# Mutating a nanobody against KhpA

The target is the RNA-binding protein KhpA from an Actinomycetota bacterium.

Target sequence: MSDEHATEMVARFARAMVEHPEEVSAVLGEDRGEPCVDLFVAEADRGQVIGRGGRGAHALRILLRAATGPRSAGGLGLRIVD

Starting nanobody, numbered sequentially rather than by an antibody scheme: QVQLVESGGGSVQAGGSLRLSCAASGTEDSIYAAGWFRQAPGKEREGVAALRSSDGSTYYADSVKGRFTVSLDNAKNTVYLQMNSLKPEDTALYYCAAAFFDEDYWYRSSSYDYWGQGTQVTVSA

Predicted structure:
């Protein structure tokens, strides 16, 4: 799966999880030269996406890395932005 | 409600030392990965130091190697940054970040969902 397709996949999963799906967007960006998805959600919805103890966000990162395959820098990253 | 509370920031003259602390509260889970990041005015946030609890691995930015030491006190669920031989270039807002599960990419800011509010460090010439 391409990074662009995986970015949209994450946005679709987030929309299914939140109270304000219209405020969800995702863009493919960088973190210090490494590719990373920036996921934007309503502030009130961050807890739903991050999940208990961060386990929701961790699961999304695992899925994203599996969908885009292994990389020398540890796969496509995910940031859940305010 | 998980919270990370930084302390230990302040002003110091060049050559001085500071010790930052970051205590995790609102959770029964232990810290398994943690990092210190900093942002100076007009610059991108950069990783300073990080550790992975499971194997004791550490990361340090080249600009701080030999001067800064990251450590974890599991009993207090608190991560520390010992900063020695401080330089004016170390002036920044310092943030801690933590993960409550083992994280293979503990050195990347994108691996963290829990962040402190930041503590200011100012180093005078």
């Amino acid at each position: 799966m391409s990074d662009e397709h995986a970015t949209e996949m994450v946005a679709r999963f987030a929309r299914a999880m939140v109270e304000h799906p219209e405020e969800v967007s995702a863009v493919l960006g960088e973190d210090r030269g490494e590719p990373c998805v920036d996921l934007f959600v309503a502030e009130a919805d961050r807890g739903q996406v991050i999940g208990r103890g961060g386990r929701g966000a961790h699961a999304l990162r695992i899925l994203l890395r599996a969908a885009t395959g292994p990389r020398s820098a540890g796969g496509l990253g995910l940031r859940i932005v305010d | 409600q998980v919270q990370l509370v930084e302390s230990g920031g302040g002003s110091v003259q060049a050559g001085g030392s500071l010790r930052l602390s970051c205590a995790a509260s609102g959770t029964e889970d232990s810290i398994y990965a943690a990092g210190w990041f900093r942002q100076a005015p007009g610059k991108e946030r950069e990783g300073v130091a990080a550790l992975r609890s499971s194997d004791g691995s550490t990361y340090y930015a080249d600009s701080v190697k030999g001067r800064f030491t990251v450590s974890l006190d599991n009993a207090k669920n608190t991560v520390y940054l010992q900063m020695n031989s401080l330089k004016p270039e170390d002036t920044a807002l310092y943030y801690c970040a933590a993960a409550f599960f083992d994280e293979d990419y503990w050195y990347r800011s994108s691996s963290y969902d829990y962040w402190g509010q930041g503590t200011q460090v100012t180093v005078s010439a």

All structures and binding outcomes here are computed predictions, not measurements.

## Mutant 1

How does aspartate in place of the binder's Phe100 alter recognition of the target?

Result: Predicted recognition worsens sharply. Phe100, in CDR3, only grazes target Gly53, yet the mutant has no reliable binding pose. So slight a contact does not explain the loss; perhaps the ring supports the loop's shape.

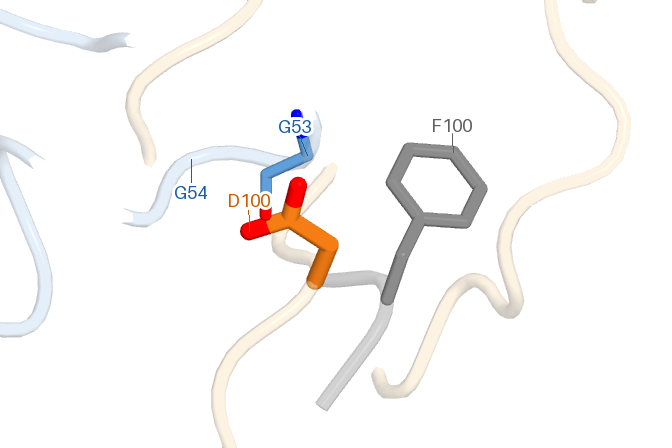
Aspartate (orange) in place of Phe100 (gray), with target Gly53 and Gly54 (blue). Here and below, any dashes link polar atoms that lie close in one sampled model; only those that persist from model to model count as bonds in the text.

## Mutant 2

Would isoleucine in place of Ser111 give me a better binder?

Result: No, a roughly equivalent one is predicted. The CDR3 serine brushes target Arg61 and Arg65, and isoleucine only brushes Arg61, so its bulk apparently finds little to grip. The starting design remains the running best.

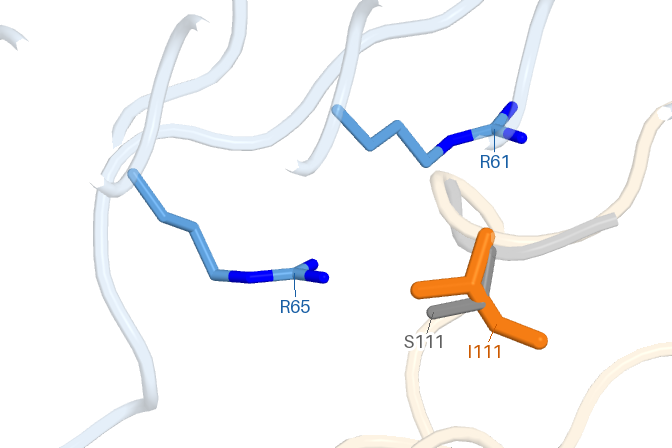
Isoleucine in place of Ser111, with target Arg61 and Arg65.

## Mutant 3

Does the binder lose affinity with phenylalanine in place of Arg108?

Result: No, it gains predicted affinity and becomes the running best. The CDR3 arginine forms a salt bridge with target Glu34 and hydrogen bonds to the backbone of Ala73 and Gly75. Phenylalanine instead rests against target Arg32, whose flat, charged group can suit an aromatic ring.

The pose also shifts: binder Phe101 meets target Arg55 and binder Tyr114 meets target Ile50, while binder Glu103 and Tyr105 leave target Arg65. The gain may owe something to this repositioning.

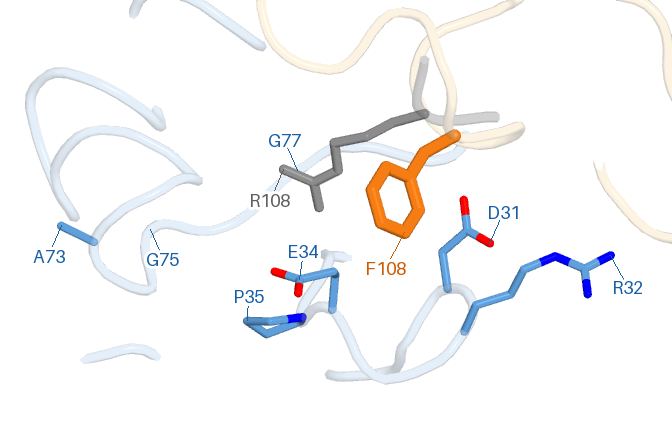
Phenylalanine in place of Arg108, with target residues including Asp31, Arg32, Glu34, Ala73 and Gly75.

## Mutant 4

What happens to binding if we give the binder tryptophan in place of Asp29 and glutamate in place of Asp113?

Result: Predicted binding gets much weaker. Asp29 in CDR1 pairs with target Arg55, while Asp113 in CDR3 pairs with target Arg61 and lies against Ile50. With one charge removed and the other on a longer side chain, no convincing complex emerges. Either mutation could be responsible.

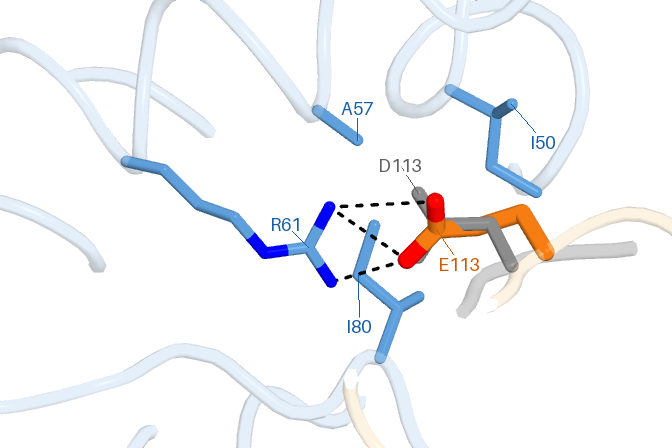
Glutamate in place of Asp113, with target Ile50, Ala57, Arg61 and Ile80.

## Mutant 5

How does aspartate in place of Tyr114 alter the way the binder recognises KhpA?

Result: Modelled recognition is far worse. This CDR3 tyrosine covers target Ile50, Gly53 and Gly54 and hydrogen-bonds to the Gly54 backbone. Glycines expose a surface on which a ring can lie closely. A short, charged side chain probably suits it poorly, and the mutant's placement is uncertain.

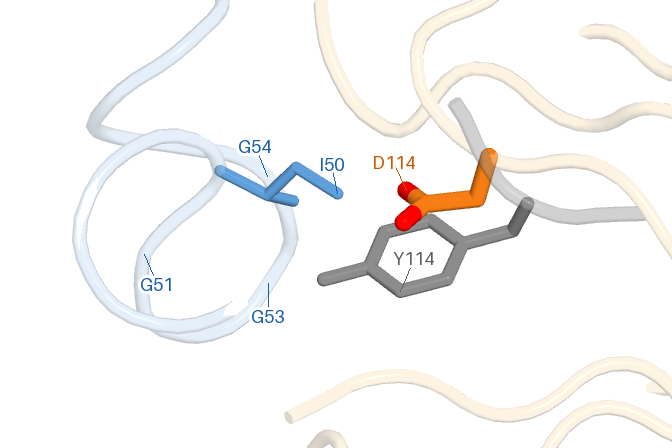
Aspartate in place of Tyr114, with target Ile50, Gly51, Gly53 and Gly54.

## Mutant 6

Would ordering serine in place of Tyr114 give me a better binder?

Result: No, a much worse one is predicted. Serine keeps a hydroxyl but lacks the ring that covers the target's glycines, and no dependable pose appears. Since serine is neutral, charge alone is unlikely to explain the trouble at this position.

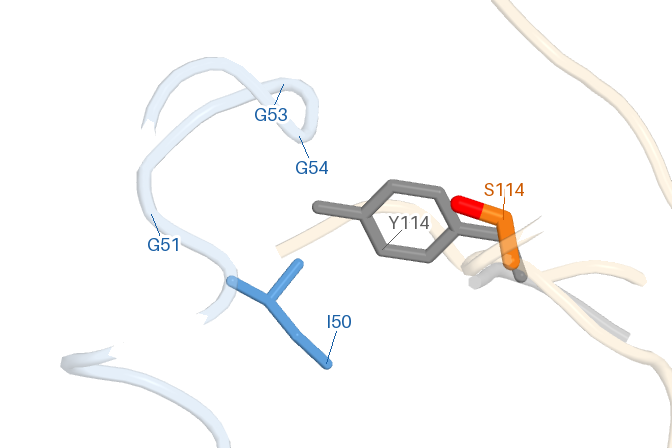
Serine in place of Tyr114, with target Ile50, Gly51, Gly53 and Gly54.

## Mutant 7

Does glutamate in place of Asp104 cost the binder affinity?

Result: No, predicted affinity is about the same. Either acid at this CDR3 position forms a salt bridge with target Arg65. The longer glutamate also reaches target Pro70 and Arg71, hydrogen-bonding to the latter's backbone. These additions bring no clear benefit, so the running best keeps Asp104.

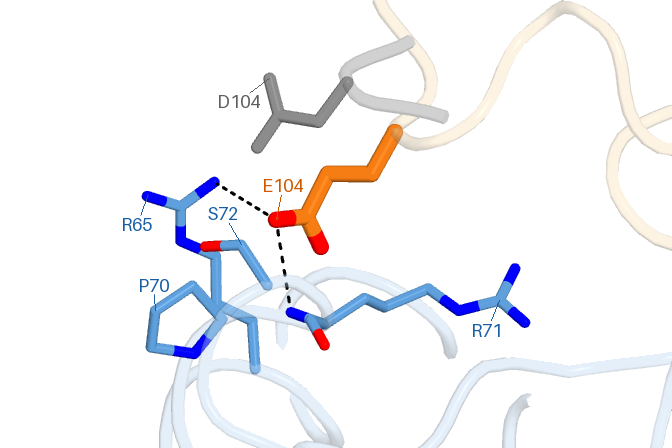
Glutamate in place of Asp104, with target Arg65, Pro70, Arg71 and Ser72.

## Mutant 8

What happens if the binder takes aspartate in place of Glu103 and glutamate in place of Asp104?

Result: Predicted binding improves, and both CDR3 mutations join the running best. Glu103 only skims target His58 and Arg61, whereas Asp103 forms a salt bridge with target Arg71. Glu104 makes the contacts seen in mutant 7 and adds a hydrogen bond to target Ser72. In CDR2, binder Tyr59 gains a hydrogen bond to target Arg32.

Glu104 alone changes little, so the gain appears to need Asp103, either by itself or in cooperation with its neighbour.

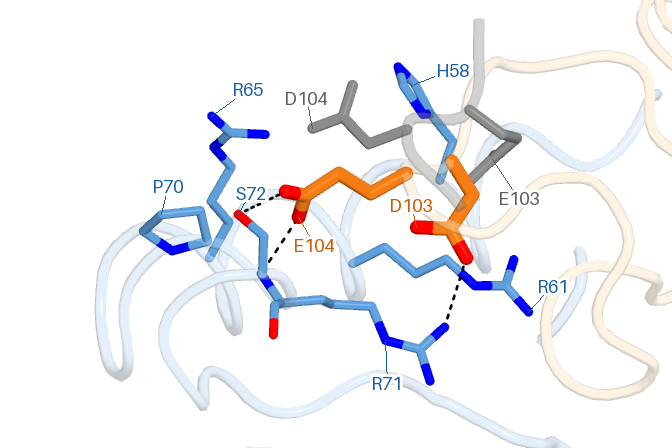
Aspartate in place of Glu103 and glutamate in place of Asp104, with target His58, Arg61, Arg65, Pro70, Arg71 and Ser72.

## Mutant 9

How does aspartate in place of the binder's Phe108 affect recognition?

Result: Predicted recognition worsens greatly. Phe108 lies against target Asp31, Arg32 and Glu34. The mutant adopts a different pose, with Asp108 contacting target Pro70, Arg71 and Ser72. Repulsion from the target's acids may drive it away, and its new hydrogen bonds evidently do not compensate.

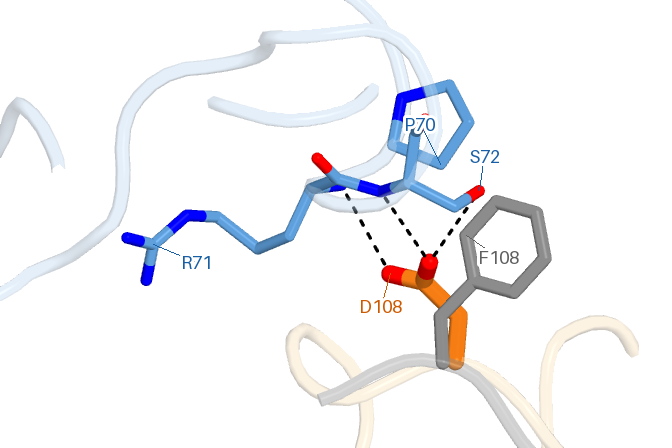
Aspartate in place of Phe108, with the old binder laid onto the new pose beside target Pro70, Arg71 and Ser72.

## Mutant 10

Would aspartate in place of Tyr114 give me a better binder than the one I have now?

Result: No, it is again predicted to be far worse. In the current running best, Tyr114 also hydrogen-bonds to the backbone of target Gly51. Aspartate leaves no trustworthy pose, so the changes at binder positions 103 and 104 do not make the tyrosine dispensable.

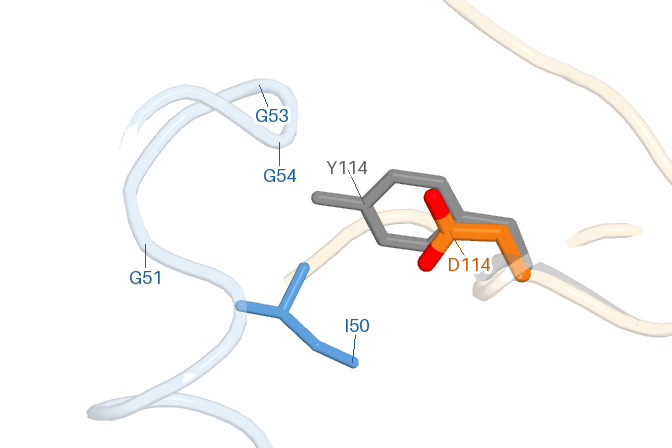
Aspartate in place of Tyr114, laid onto the earlier pose beside target Ile50, Gly51, Gly53 and Gly54.

## Mutant 11

Does the binder with glutamine in place of Asp113 lose affinity?

Result: Yes, much of its predicted affinity is lost. Glutamine is longer and neutral, so it cannot reproduce the salt bridge to target Arg61, and the binder cannot be placed reliably. Both charge and fit beside target Ile50 may matter.

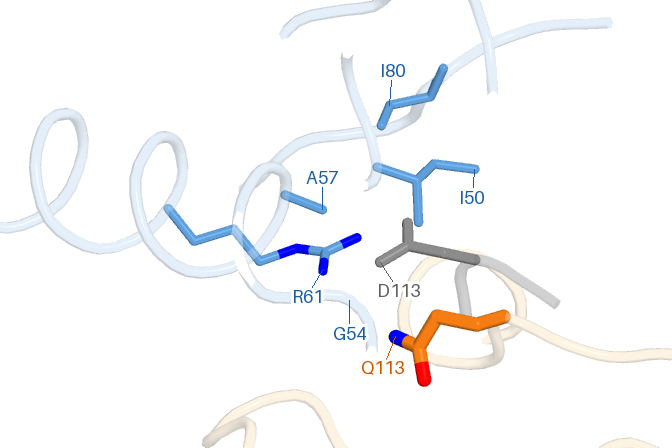
Glutamine in place of Asp113, with target Ile50, Gly54, Ala57, Arg61 and Ile80.

## Mutant 12

What happens if we go with aspartate in place of Tyr105 and asparagine in place of Ser110, both in the binder's CDR3?

Result: Computed binding gets far weaker, with no clear pose. Tyr105 rests on target Glu34 and Arg71. Ser110 hydrogen-bonds to target Asp31 through its side chain and backbone, bonds to Arg61 through its backbone, and touches Arg79. The new acid might repel Glu34, or asparagine might crowd a snug site; this mutant cannot separate the two.

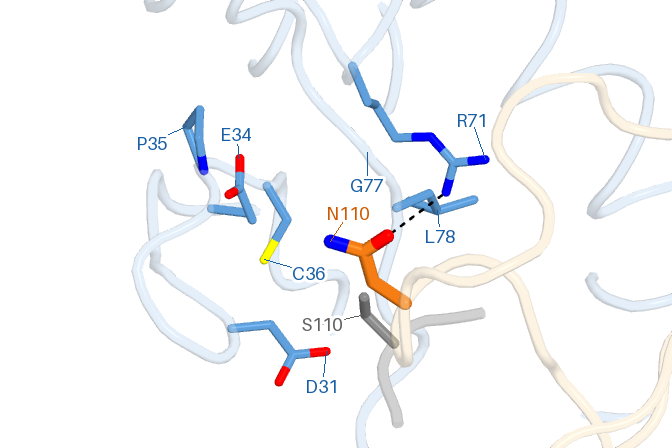
Asparagine in place of Ser110, with target residues including Asp31, Glu34, Cys36 and Leu78.

## Mutant 13

How do tyrosines in place of the binder's Asp29 and Asp103 alter recognition?

Result: Predicted recognition is much worse. The mutations remove salt bridges to target Arg55 and Arg71 respectively, and no credible pose remains. Losing negative charge opposite an arginine-rich surface is a plausible cause, though neither mutation is tested alone.

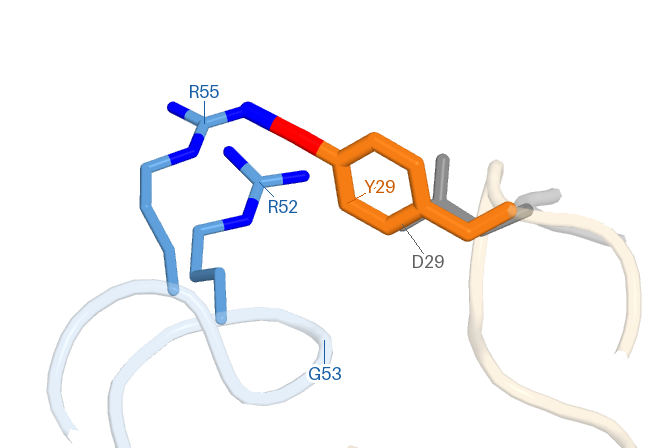
Tyrosine in place of Asp29, with target Arg52, Gly53 and Arg55.

## Mutant 14

Would ordering leucine in place of Tyr114 get me a better binder?

Result: No, a far worse one is expected. Leucine makes only glancing contact with target Gly54 and has no hydroxyl for the backbone hydrogen bonds. Binder Phe101 also loses its hold on target Gly54 and Arg55. Taken with aspartate and serine, this suggests the site prefers a broad ring with a polar tip over polarity or hydrophobicity alone.

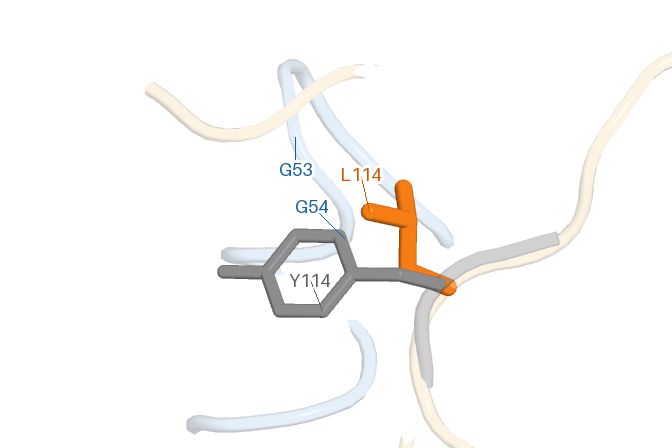
Leucine in place of Tyr114, with the old binder laid onto the new pose beside target Gly53 and Gly54.

## Mutant 15

Does the binder lose affinity with arginine in place of Tyr105?

Result: No, predicted affinity rises, and this becomes the running best. Arginine preserves the tyrosine's packing against target Glu34 and Arg71 and adds a salt bridge to Glu34. That pairing probably outweighs the lost hydrogen bond between binder Glu104 and target Ser72. Even an arginine-rich target can welcome a positive charge beside one of its acids.

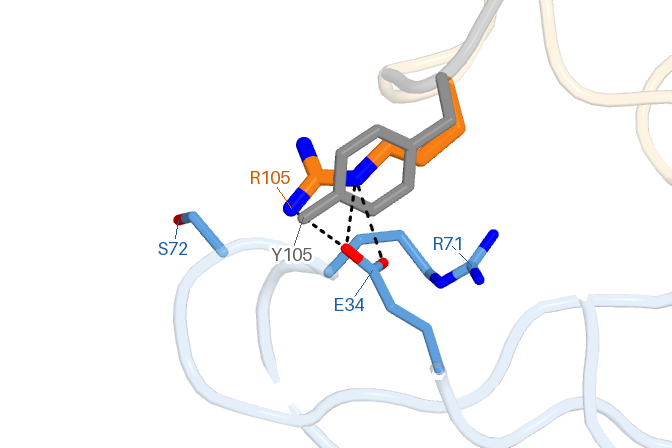
Arginine in place of Tyr105, with target Glu34, Arg71 and Ser72.

## Mutant 16

What happens to binding with serine in place of the binder's Ala33?

Result: Predicted binding gets much weaker. Neither residue at this CDR1 position contacts the target consistently. Binder Tyr107 loses its packing against target Arg32, hinting at an indirect effect, but the contacts do not explain so large a drop.

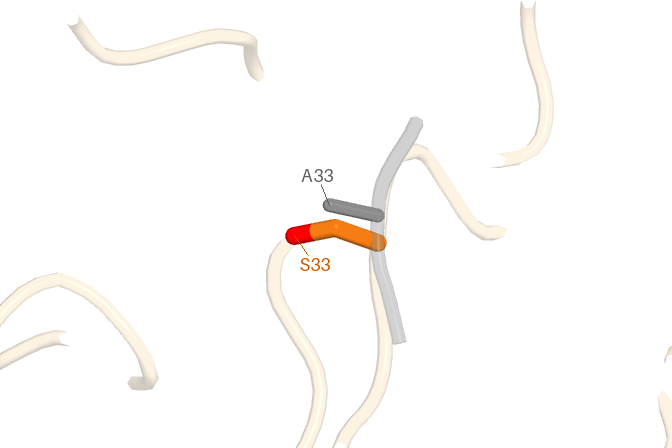
Serine in place of Ala33, with no target residue close enough to draw.

## Mutant 17

How does lysine in place of the binder's Tyr32 alter recognition?

Result: Predicted recognition is essentially unchanged, and the mutation is not kept. Neither side chain at this CDR1 position has a lasting target contact. Elsewhere, binder Asp103 takes over from Glu104 as the partner of target Arg65, and binder Asp29 loses its salt bridge to target Arg55, suggesting some freedom in these pairings.

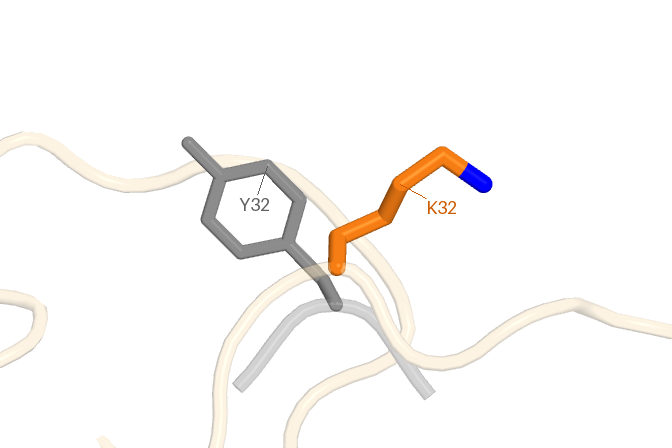
Lysine in place of Tyr32, with no target residue near enough to show.

## Mutant 18

Would lysine in place of Asp113 give me a better binder?

Result: No, the prediction is a much worse binder. Lysine puts a long, positive side chain where aspartate pairs with target Arg61, and no reliable pose is found. As with glutamine, the salt bridge is impossible, and repulsion may add to the cost.

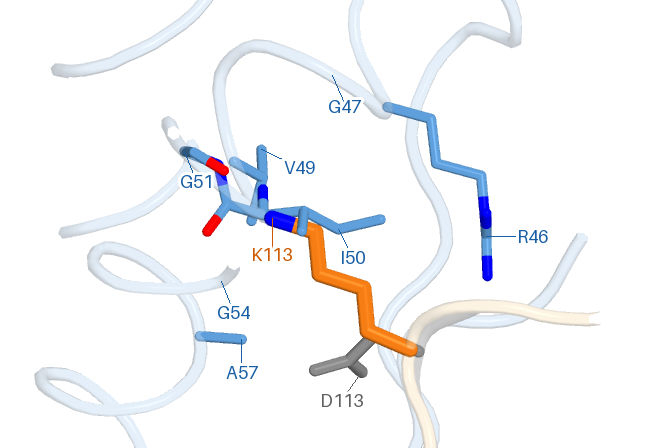
Lysine in place of Asp113, laid onto the earlier pose beside target residues including Arg46, Ile50, Gly54 and Ala57.

## Mutant 19

Does the binder lose affinity with serine in place of Ala33 and tyrosine in place of Trp106?

Result: No, predicted affinity is roughly preserved, and the running best stands. Neither position, in CDR1 and CDR3 respectively, steadily touches the target before or after. Binder Tyr107 gains a backbone hydrogen bond to target Arg32, while binder Tyr59 loses its packing there. Tyr106 seems to offset the harm of Ser33 alone, though the contacts do not show how.

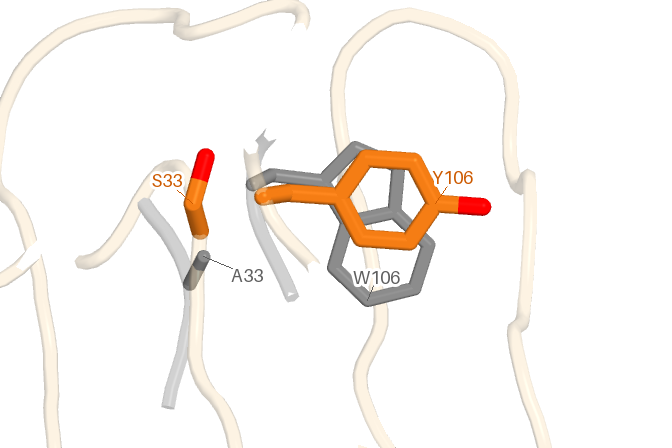
Serine in place of Ala33 and tyrosine in place of Trp106, with no target residue close enough to draw.

## What KhpA wants from a binder

The overall best is mutant 15, predicted to bind far better than the starting design, with a confidently modelled interface. It carries aspartate in place of Glu103, glutamate in place of Asp104, arginine in place of Tyr105 and phenylalanine in place of Arg108.

Final sequence: QVQLVESGGGSVQAGGSLRLSCAASGTEDSIYAAGWFRQAPGKEREGVAALRSSDGSTYYADSVKGRFTVSLDNAKNTVYLQMNSLKPEDTALYYCAAAFFDDERWYFSSSYDYWGQGTQVTVSA

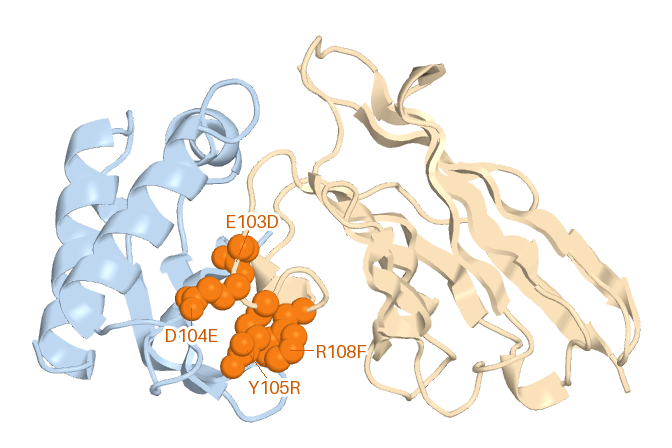
The final complex, with the target pale blue, the binder pale orange and the side chains that differ from the start as orange spheres.

The predictions favor an interface carried mainly by CDR3. The clearest preferences are binder Tyr114, whose ring and hydroxyl suit the target's glycine-rich loop, and binder Asp113, a short acid facing target Arg61. Binder Phe101 adds packing nearby, and Ser109 and Ser110 hydrogen-bond to target Asp31, although none of these three is mutated alone.

They also favor matching chemistry locally: an aromatic ring at binder position 108 against target Arg32, arginine at 105 beside target Glu34, and the Asp103 and Glu104 pair near target Arg65 and Arg71. Outside CDR3, binder Asp29 meets target Arg55 and binder Tyr59 meets target Arg32, but their individual worth is less certain.

The predictions argue against replacing the binder's Tyr114 with a small or aliphatic residue, neutralising or reversing Asp113, and placing an acid at 108. They also counsel care at binder Phe100 and Ala33, where a mutation can be costly despite little or no contact with the target.